Nanobody variants against an RNA polymerase sigma-70 region 4 domain-containing protein

The surface the binder covers lies where the two ends of the target chain meet: a helix near the N-terminus, the loop after it, and the end of the C-terminal helix. It mixes hydrophobic side chains with polar and charged ones. The target is an RNA polymerase sigma-70 region 4 domain-containing protein from Methanobrevibacter sp., possibly just one domain of it, and the binder is a 118-residue nanobody. All structures here are computed, and every effect on binding is a model's judgment of the predicted interface, not a measurement.

Target sequence: MEYRKILINSGLSVFEMSDLIDSWIFSERDRFLLKRILLDSISYEKVSEEIGLSVRQTKRAAIKGMKILLDHIET

Starting nanobody: QVQLVESGGGLVQPGGSLRLSCAASGFTFIVFSMNWYRQVPGQGLEWVTSIGVLEKTKYADSVKGRFTVSRDNPKSTVSLQMNSLKPEDTGVYYCMAQHLIFSGIQHWGQGTQVTVSS

Modelled complex:
């Protein structure tokens, strides 16, 4: 499942994506993470260094967050 | 150019099975929810099933347990497995794609005939 690809190709503007993240993601770490990968196109490897998690933990947090965003779009 | 092409329809006896396919082209498939509708002779369109971008499925009560919808994003296809077919399932089956964000953007196929008869 390519959640990032769906969101990036969804037609949402940068502003709309930022508002979506801030509306439904309540962890400051996870908001930062999602904005970096969705808005700034930063790799999981780079973001993992920025937030102090393993790459695996970073991917898991990102996938969870992106699913939350998509659930609210489709609902 | 945007295109949805249904296939797999035909004549089948009651209790039989058919698998419909819908091939999509000309638009970004992964950001569309995919839907099956059917038109029974002399009646309007009836919603049958939907599959979202997260692959969440929904079914009309009349087909639950008998029909299974699926999508293959790499191939840009949606499929409808129809089991335990009944005469009331007879109709023209249409594939419809609806944009995740801009719900007014819809694409429709031309339809494929399914006939369930002895």

Numbering runs sequentially along each chain, not by an antibody scheme. At the start, the binder's CDR1 sets I30 and V31 against target K5, I6 and N9, while binder S33 hydrogen bonds to target E74. CDR2 residues V53, L54 and E55 cover target M1, Y3, I6, L70, D71 and E74. CDR3 residues L100, I101 and F102 lie over target S10, G11, L12, I73 and E74. Replacements are always in the binder. Each variant is built on and compared with the template, the best design so far.

Against the starting template, the pair E55G/I101L is predicted to bind less well. Binder E55 packs on target M1, and binder I101 on target S10, L12 and I73. The variant has no reliable pose, so its contacts are unknown. Glycine loosens the backbone and leucine moves a side-chain branch outward, and either could be responsible.

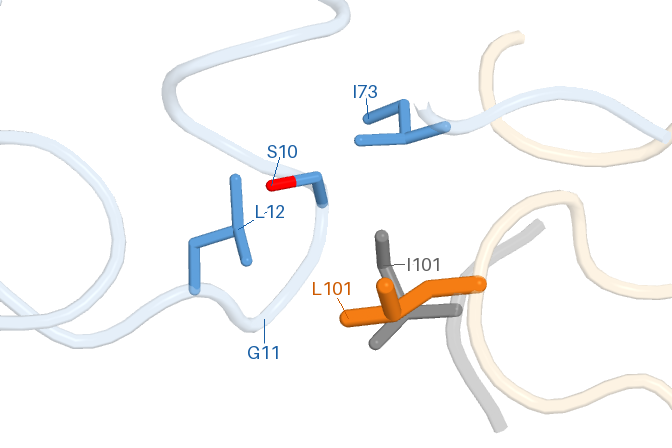
I101L beside target S10, G11, L12 and I73, with the old side chain gray, the new one orange and target residues blue. Each close-up shows one of several predicted models, with close polar atoms joined by dashes; the discussion ignores those that don't recur across predictions.

The binder with I30V/L54A is predicted to fall far short of the template. Binder I30 rests on target K5 and I6, and binder L54 on target Y3, L70 and D71. Both replacements remove hydrophobic carbon, and the model no longer places the nanobody with confidence. The pair alone cannot show which loss matters.

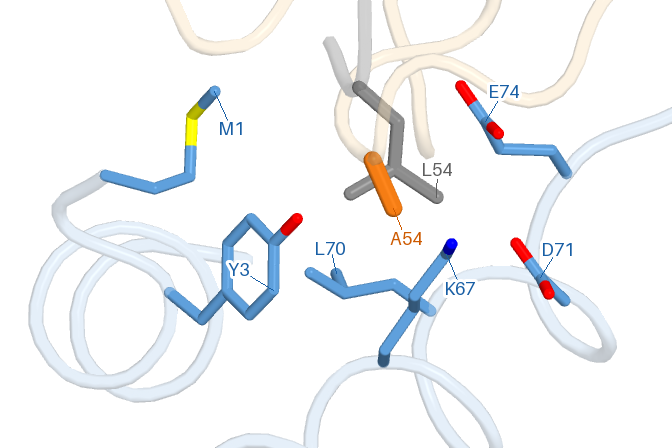
L54A with target M1, Y3, K67, L70, D71 and E74.

Per the model, V31F probably impairs recognition severely. Binder V31 fits against I6 and N9 on the target's first helix, and with phenylalanine no dependable pose emerges. A likely reading is that CDR1 lies too close to the helix here to admit a ring.

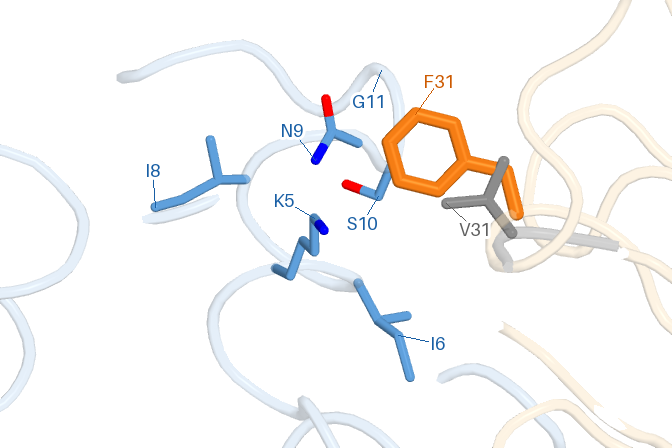
V31F laid onto the earlier design's pose, near target K5, I6, I8, N9, S10 and G11.

Next to the template, I30Q comes out far worse in predicted binding. The variant's placement is uncertain. Isoleucine offers a branched, nonpolar surface to target I6 and the carbon stem of K5, which a flexible side chain ending in an amide presumably cannot reproduce.

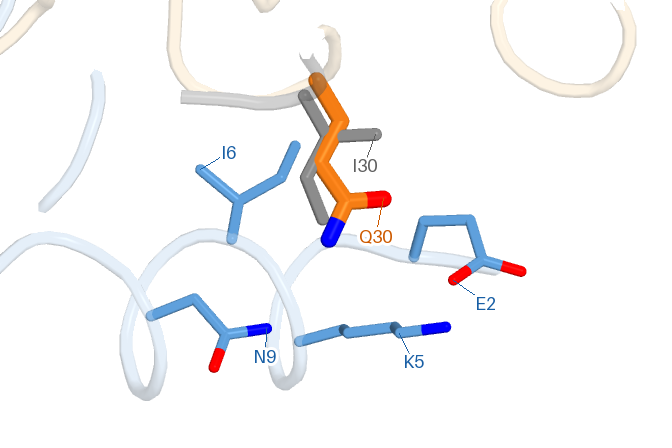
I30Q with target E2, K5, I6 and N9.

The binder with I30V alone is expected to underperform the template by a wide margin. Again there is no trustworthy pose. Valine keeps the branching and hydrophobicity but is one carbon shorter, which suggests that reach toward target K5 and I6 matters. This replacement could by itself account for the earlier I30V/L54A result, so the cost of L54A remains unknown.

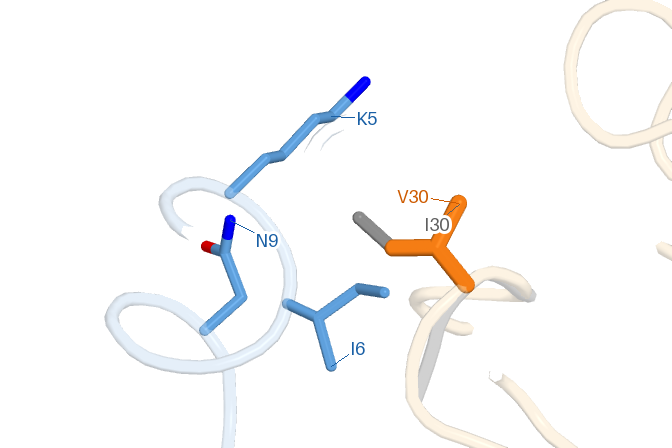
I30V with target K5, I6 and N9.

Per the model, I101V probably leaves recognition intact. The shorter binder residue still packs on target S10 and L12 but no longer reaches I73. The same trimming that is costly at position 30 is tolerated here, perhaps because binder L100 also covers I73. With no clear gain, the template keeps I101.

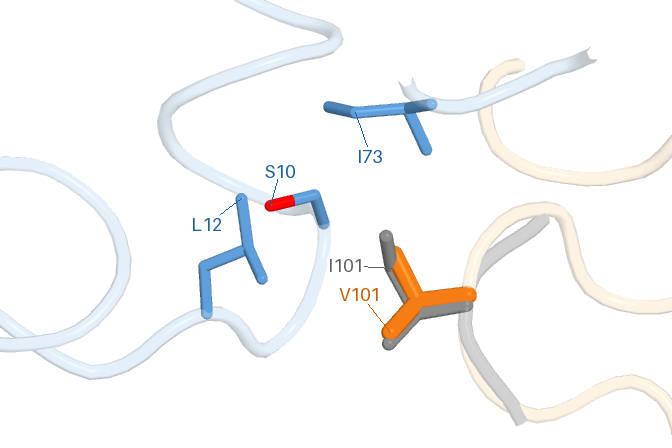
I101V with target S10, L12 and I73.

In predicted binding, F102Q stands about level with the template. Binder F102 lies on target G11, whereas glutamine holds no consistent contact. Packing on this loop glycine appears to contribute little. The template is unchanged.

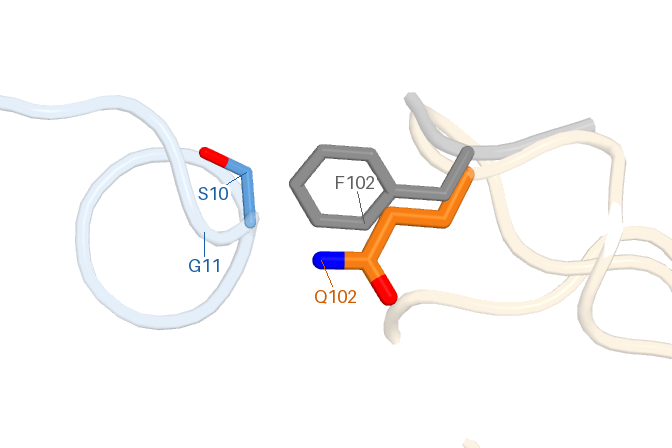
F102Q with target S10 and G11.

The binder with L54F is predicted to bind far less well than the template. Leucine sits among target Y3, L70 and D71, and the phenylalanine variant cannot be placed reliably. Both side chains are hydrophobic, so the trouble is probably the size and shape of the rigid ring.

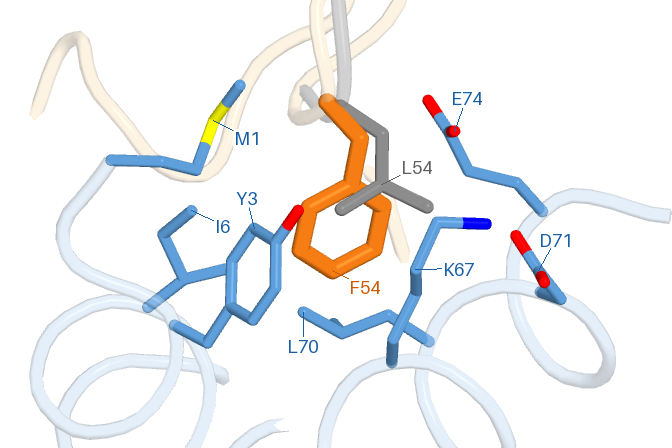
L54F laid onto the earlier design's pose, near target M1, Y3, I6, K67, L70, D71 and E74.

Per the model, L54R probably impairs recognition. Arginine could in principle pair with target D71, but no firm pose is available to show this. It also brings a charge to the largely nonpolar surface of target Y3 and L70, which leucine may simply suit better.

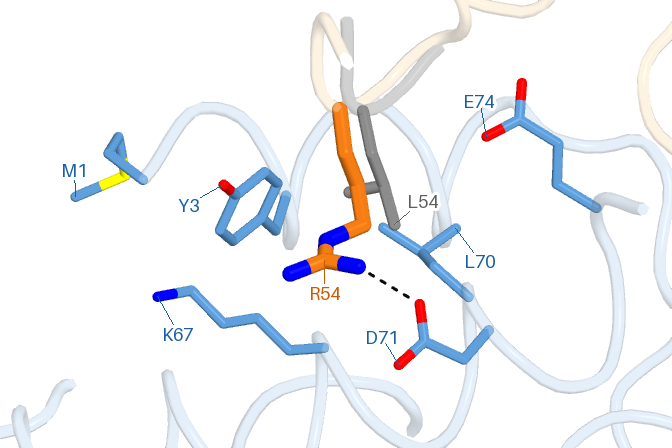
L54R with target M1, Y3, K67, L70, D71 and E74.

Set against the template, L100F comes out ahead in predicted binding. Leucine packs on target I73 and E74. Phenylalanine keeps I73, gives up E74 and adds I6, S10 and L70. The ring thus spans both target helices, and the gain plausibly comes from covering the hydrophobic surface between them. L100F enters the template.

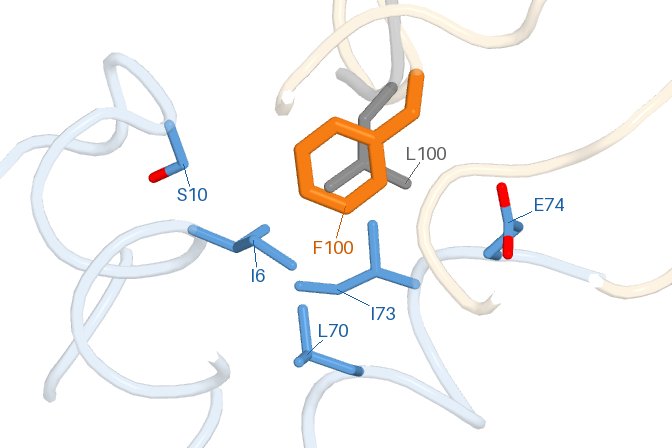
L100F with target I6, S10, L70, I73 and E74.

The binder with G52K is predicted to outbind the template. Glycine only grazes target E74, while lysine packs against it. A long side chain adds contact surface, and a positive charge may suit this acidic end of the target, although no salt bridge is seen. G52K is carried forward alongside L100F. In this new template, binder L54 packs on target Y3 and L70 and makes a backbone hydrogen bond to E74.

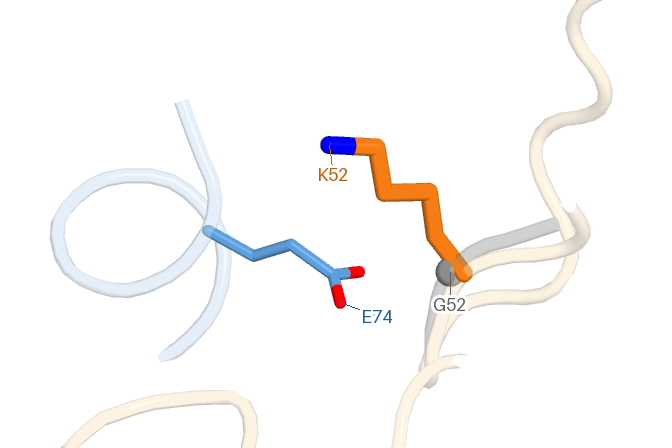
G52K with target E74.

Per the model, E55G/F100L probably weakens recognition greatly. Binder position 55 loses its contact with target M1, and leucine at 100 retreats to target I73 and E74, leaving I6, S10 and L70. CDR2 also adjusts: V53 now packs on target E74, and L54 loses its backbone bond to it. The drop agrees with the earlier preference for F100, but E55G may share the responsibility.

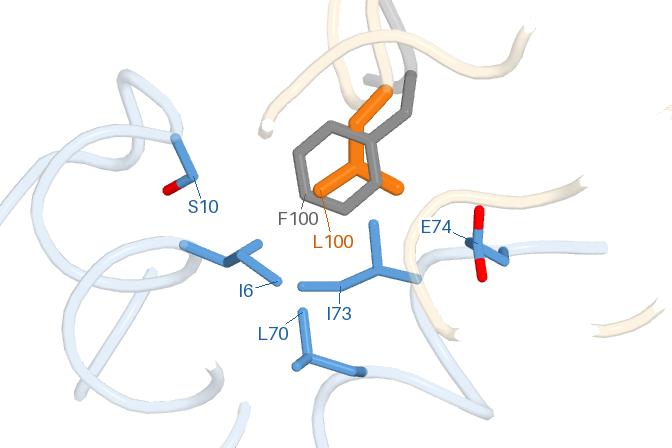
F100L with target I6, S10, L70, I73 and E74.

Compared with the template, I30Y/L54R is far weaker in predicted binding. Binder Y30 keeps target K5 and I6 and adds packing and a hydrogen bond with N9, while binder V31 loses N9. Binder R54 still packs on target Y3 and L70, forms salt bridges with D71 and E74, and hydrogen bonds to the backbone of L70 and E74. It also comes close to the like charge of target K67. That repulsion and the loss at V31 may count against it, but the contacts do not fully explain so large a drop. More polar bonds need not mean a better predicted interface.

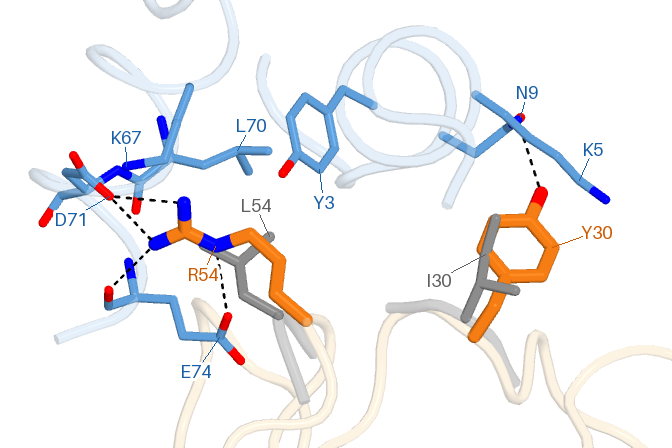
L54R and I30Y with target Y3, K5, N9, K67, L70, D71 and E74.

The binder with V53Y/E55D is expected to trail the template badly. Binder V53 packs on target I6 and bonds to E74 through its backbone, and binder E55 reaches target M1. The model finds no convincing pose for the variant. Tyrosine may crowd the site, or the shorter aspartate may fall short of M1, and the two cannot be separated.

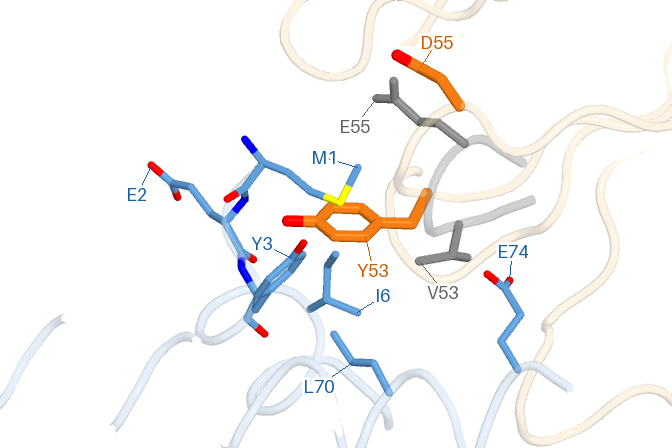
V53Y and E55D laid onto the earlier design's pose, near target M1, E2, Y3, I6, L70 and E74.

Per the model, L54Y/I101F probably does great harm to recognition. Rings replace the aliphatic binder side chains on target Y3 and L70 and on target S10, L12 and I73, and the pose becomes uncertain. The result echoes L54F, so it does not establish whether position 101 could take a ring.

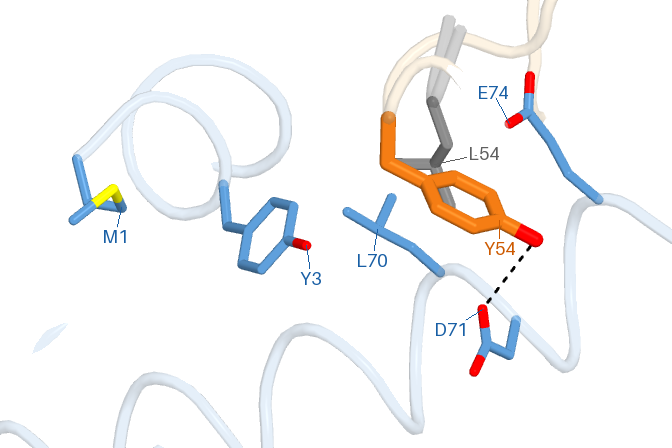
L54Y with target M1, Y3, L70, D71 and E74.

Relative to the template, K52L/F100Y shows a large predicted loss. Leucine removes the binder's positive charge beside target E74, and tyrosine adds a hydroxyl to the ring that packs on target I6, S10, L70 and I73. Burying an unpaired hydroxyl can be costly, but without a reliable pose or separate variants, neither replacement can be singled out.

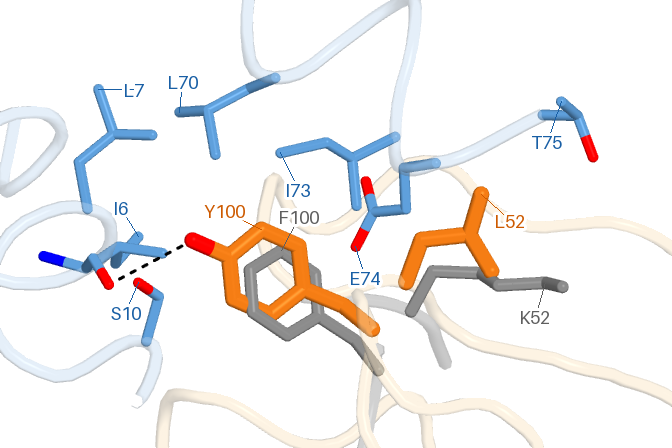
F100Y and K52L with target I6, L7, S10, L70, I73, E74 and T75.

The binder with I30E/K52Y is predicted to lag far behind the template. Binder E30 still packs on target K5 and gains a salt bridge to it and a hydrogen bond to N9, but it leaves I6. Binder Y52 makes no lasting contact where lysine packed on target E74. The new polar bonds apparently do not offset what is lost at the two positions.

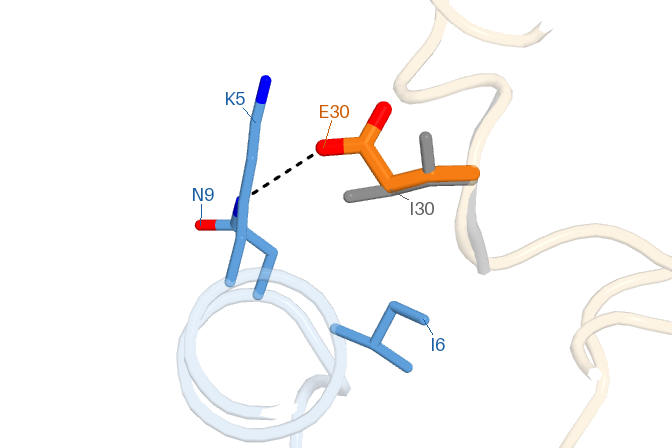
I30E with target K5, I6 and N9.

Per the model, K52N probably reduces recognition. Asparagine still packs on target E74, and binder V53 and F100 now do too, but binder L54 loses its backbone hydrogen bond to that residue. Touching E74 is evidently not enough. The length or charge of lysine may help hold CDR2 in a favorable position.

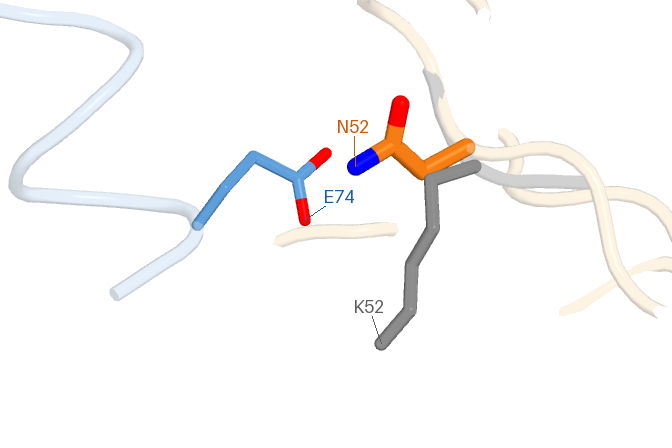
K52N with target E74.

Against the template, T28I/K56R comes out stronger in predicted binding. Binder T28 hardly reaches target N9, whereas isoleucine packs on it. Binder K56 has no stable contact, whereas arginine forms a salt bridge with target D71 and a hydrogen bond to the backbone of E74. Its broad guanidinium group can serve several acceptors at once. Both residues add contacts, so the gain belongs to the pair, and both are kept.

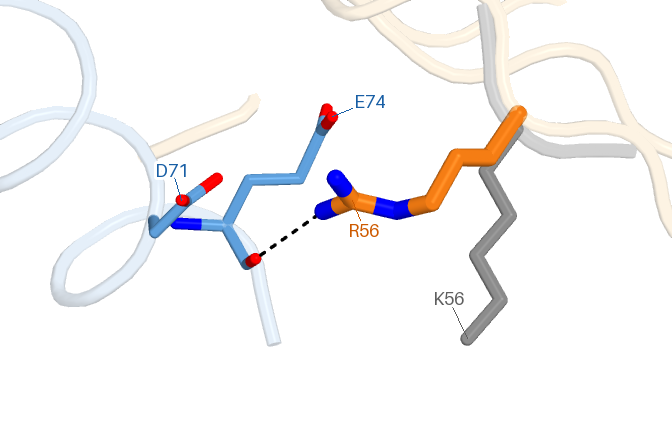
K56R with target D71 and E74.

This variant is the best design overall, combining T28I, G52K, K56R and L100F. It is predicted to bind far better than the starting nanobody, and its interface is modelled with confidence.

Final nanobody: QVQLVESGGGLVQPGGSLRLSCAASGFIFIVFSMNWYRQVPGQGLEWVTSIKVLERTKYADSVKGRFTVSRDNPKSTVSLQMNSLKPEDTGVYYCMAQHFIFSGIQHWGQGTQVTVSS

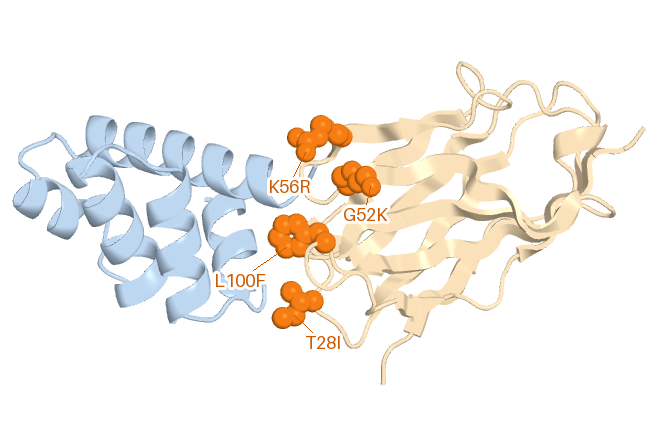
The whole final complex, with the target pale blue, the binder pale orange and side chains that differ from the start as orange spheres.

For this target, the predictions favor a closely fitted hydrophobic core with positive charge at its acidic edge. Binder position 100 does best with phenylalanine spanning target I6, S10, L70 and I73. Around it, the favored residues are aliphatic: I30 on target K5 and I6, V31 on target I6 and N9, V53 on target I6, and L54 on target Y3 and L70. Binder V53 and L54 also hold target E74 through backbone hydrogen bonds. At the edge, the predictions favor K52 against target E74 and, as a pair, R56 at target D71 and E74 with I28 on target N9.

CDR3 is more forgiving over the target loop, where binder H99 bonds to the backbone of S10, position 101 accepts isoleucine or valine, and position 102 can lose its ring. The predictions argue against shortening I30 or making it polar, putting rings at 31 or 54, and replacing K52 with a neutral residue. They also disfavor arginine at 54, even when it forms salt bridges: positive charge fares better at 52 and 56, on either side of the hydrophobic tip of CDR2.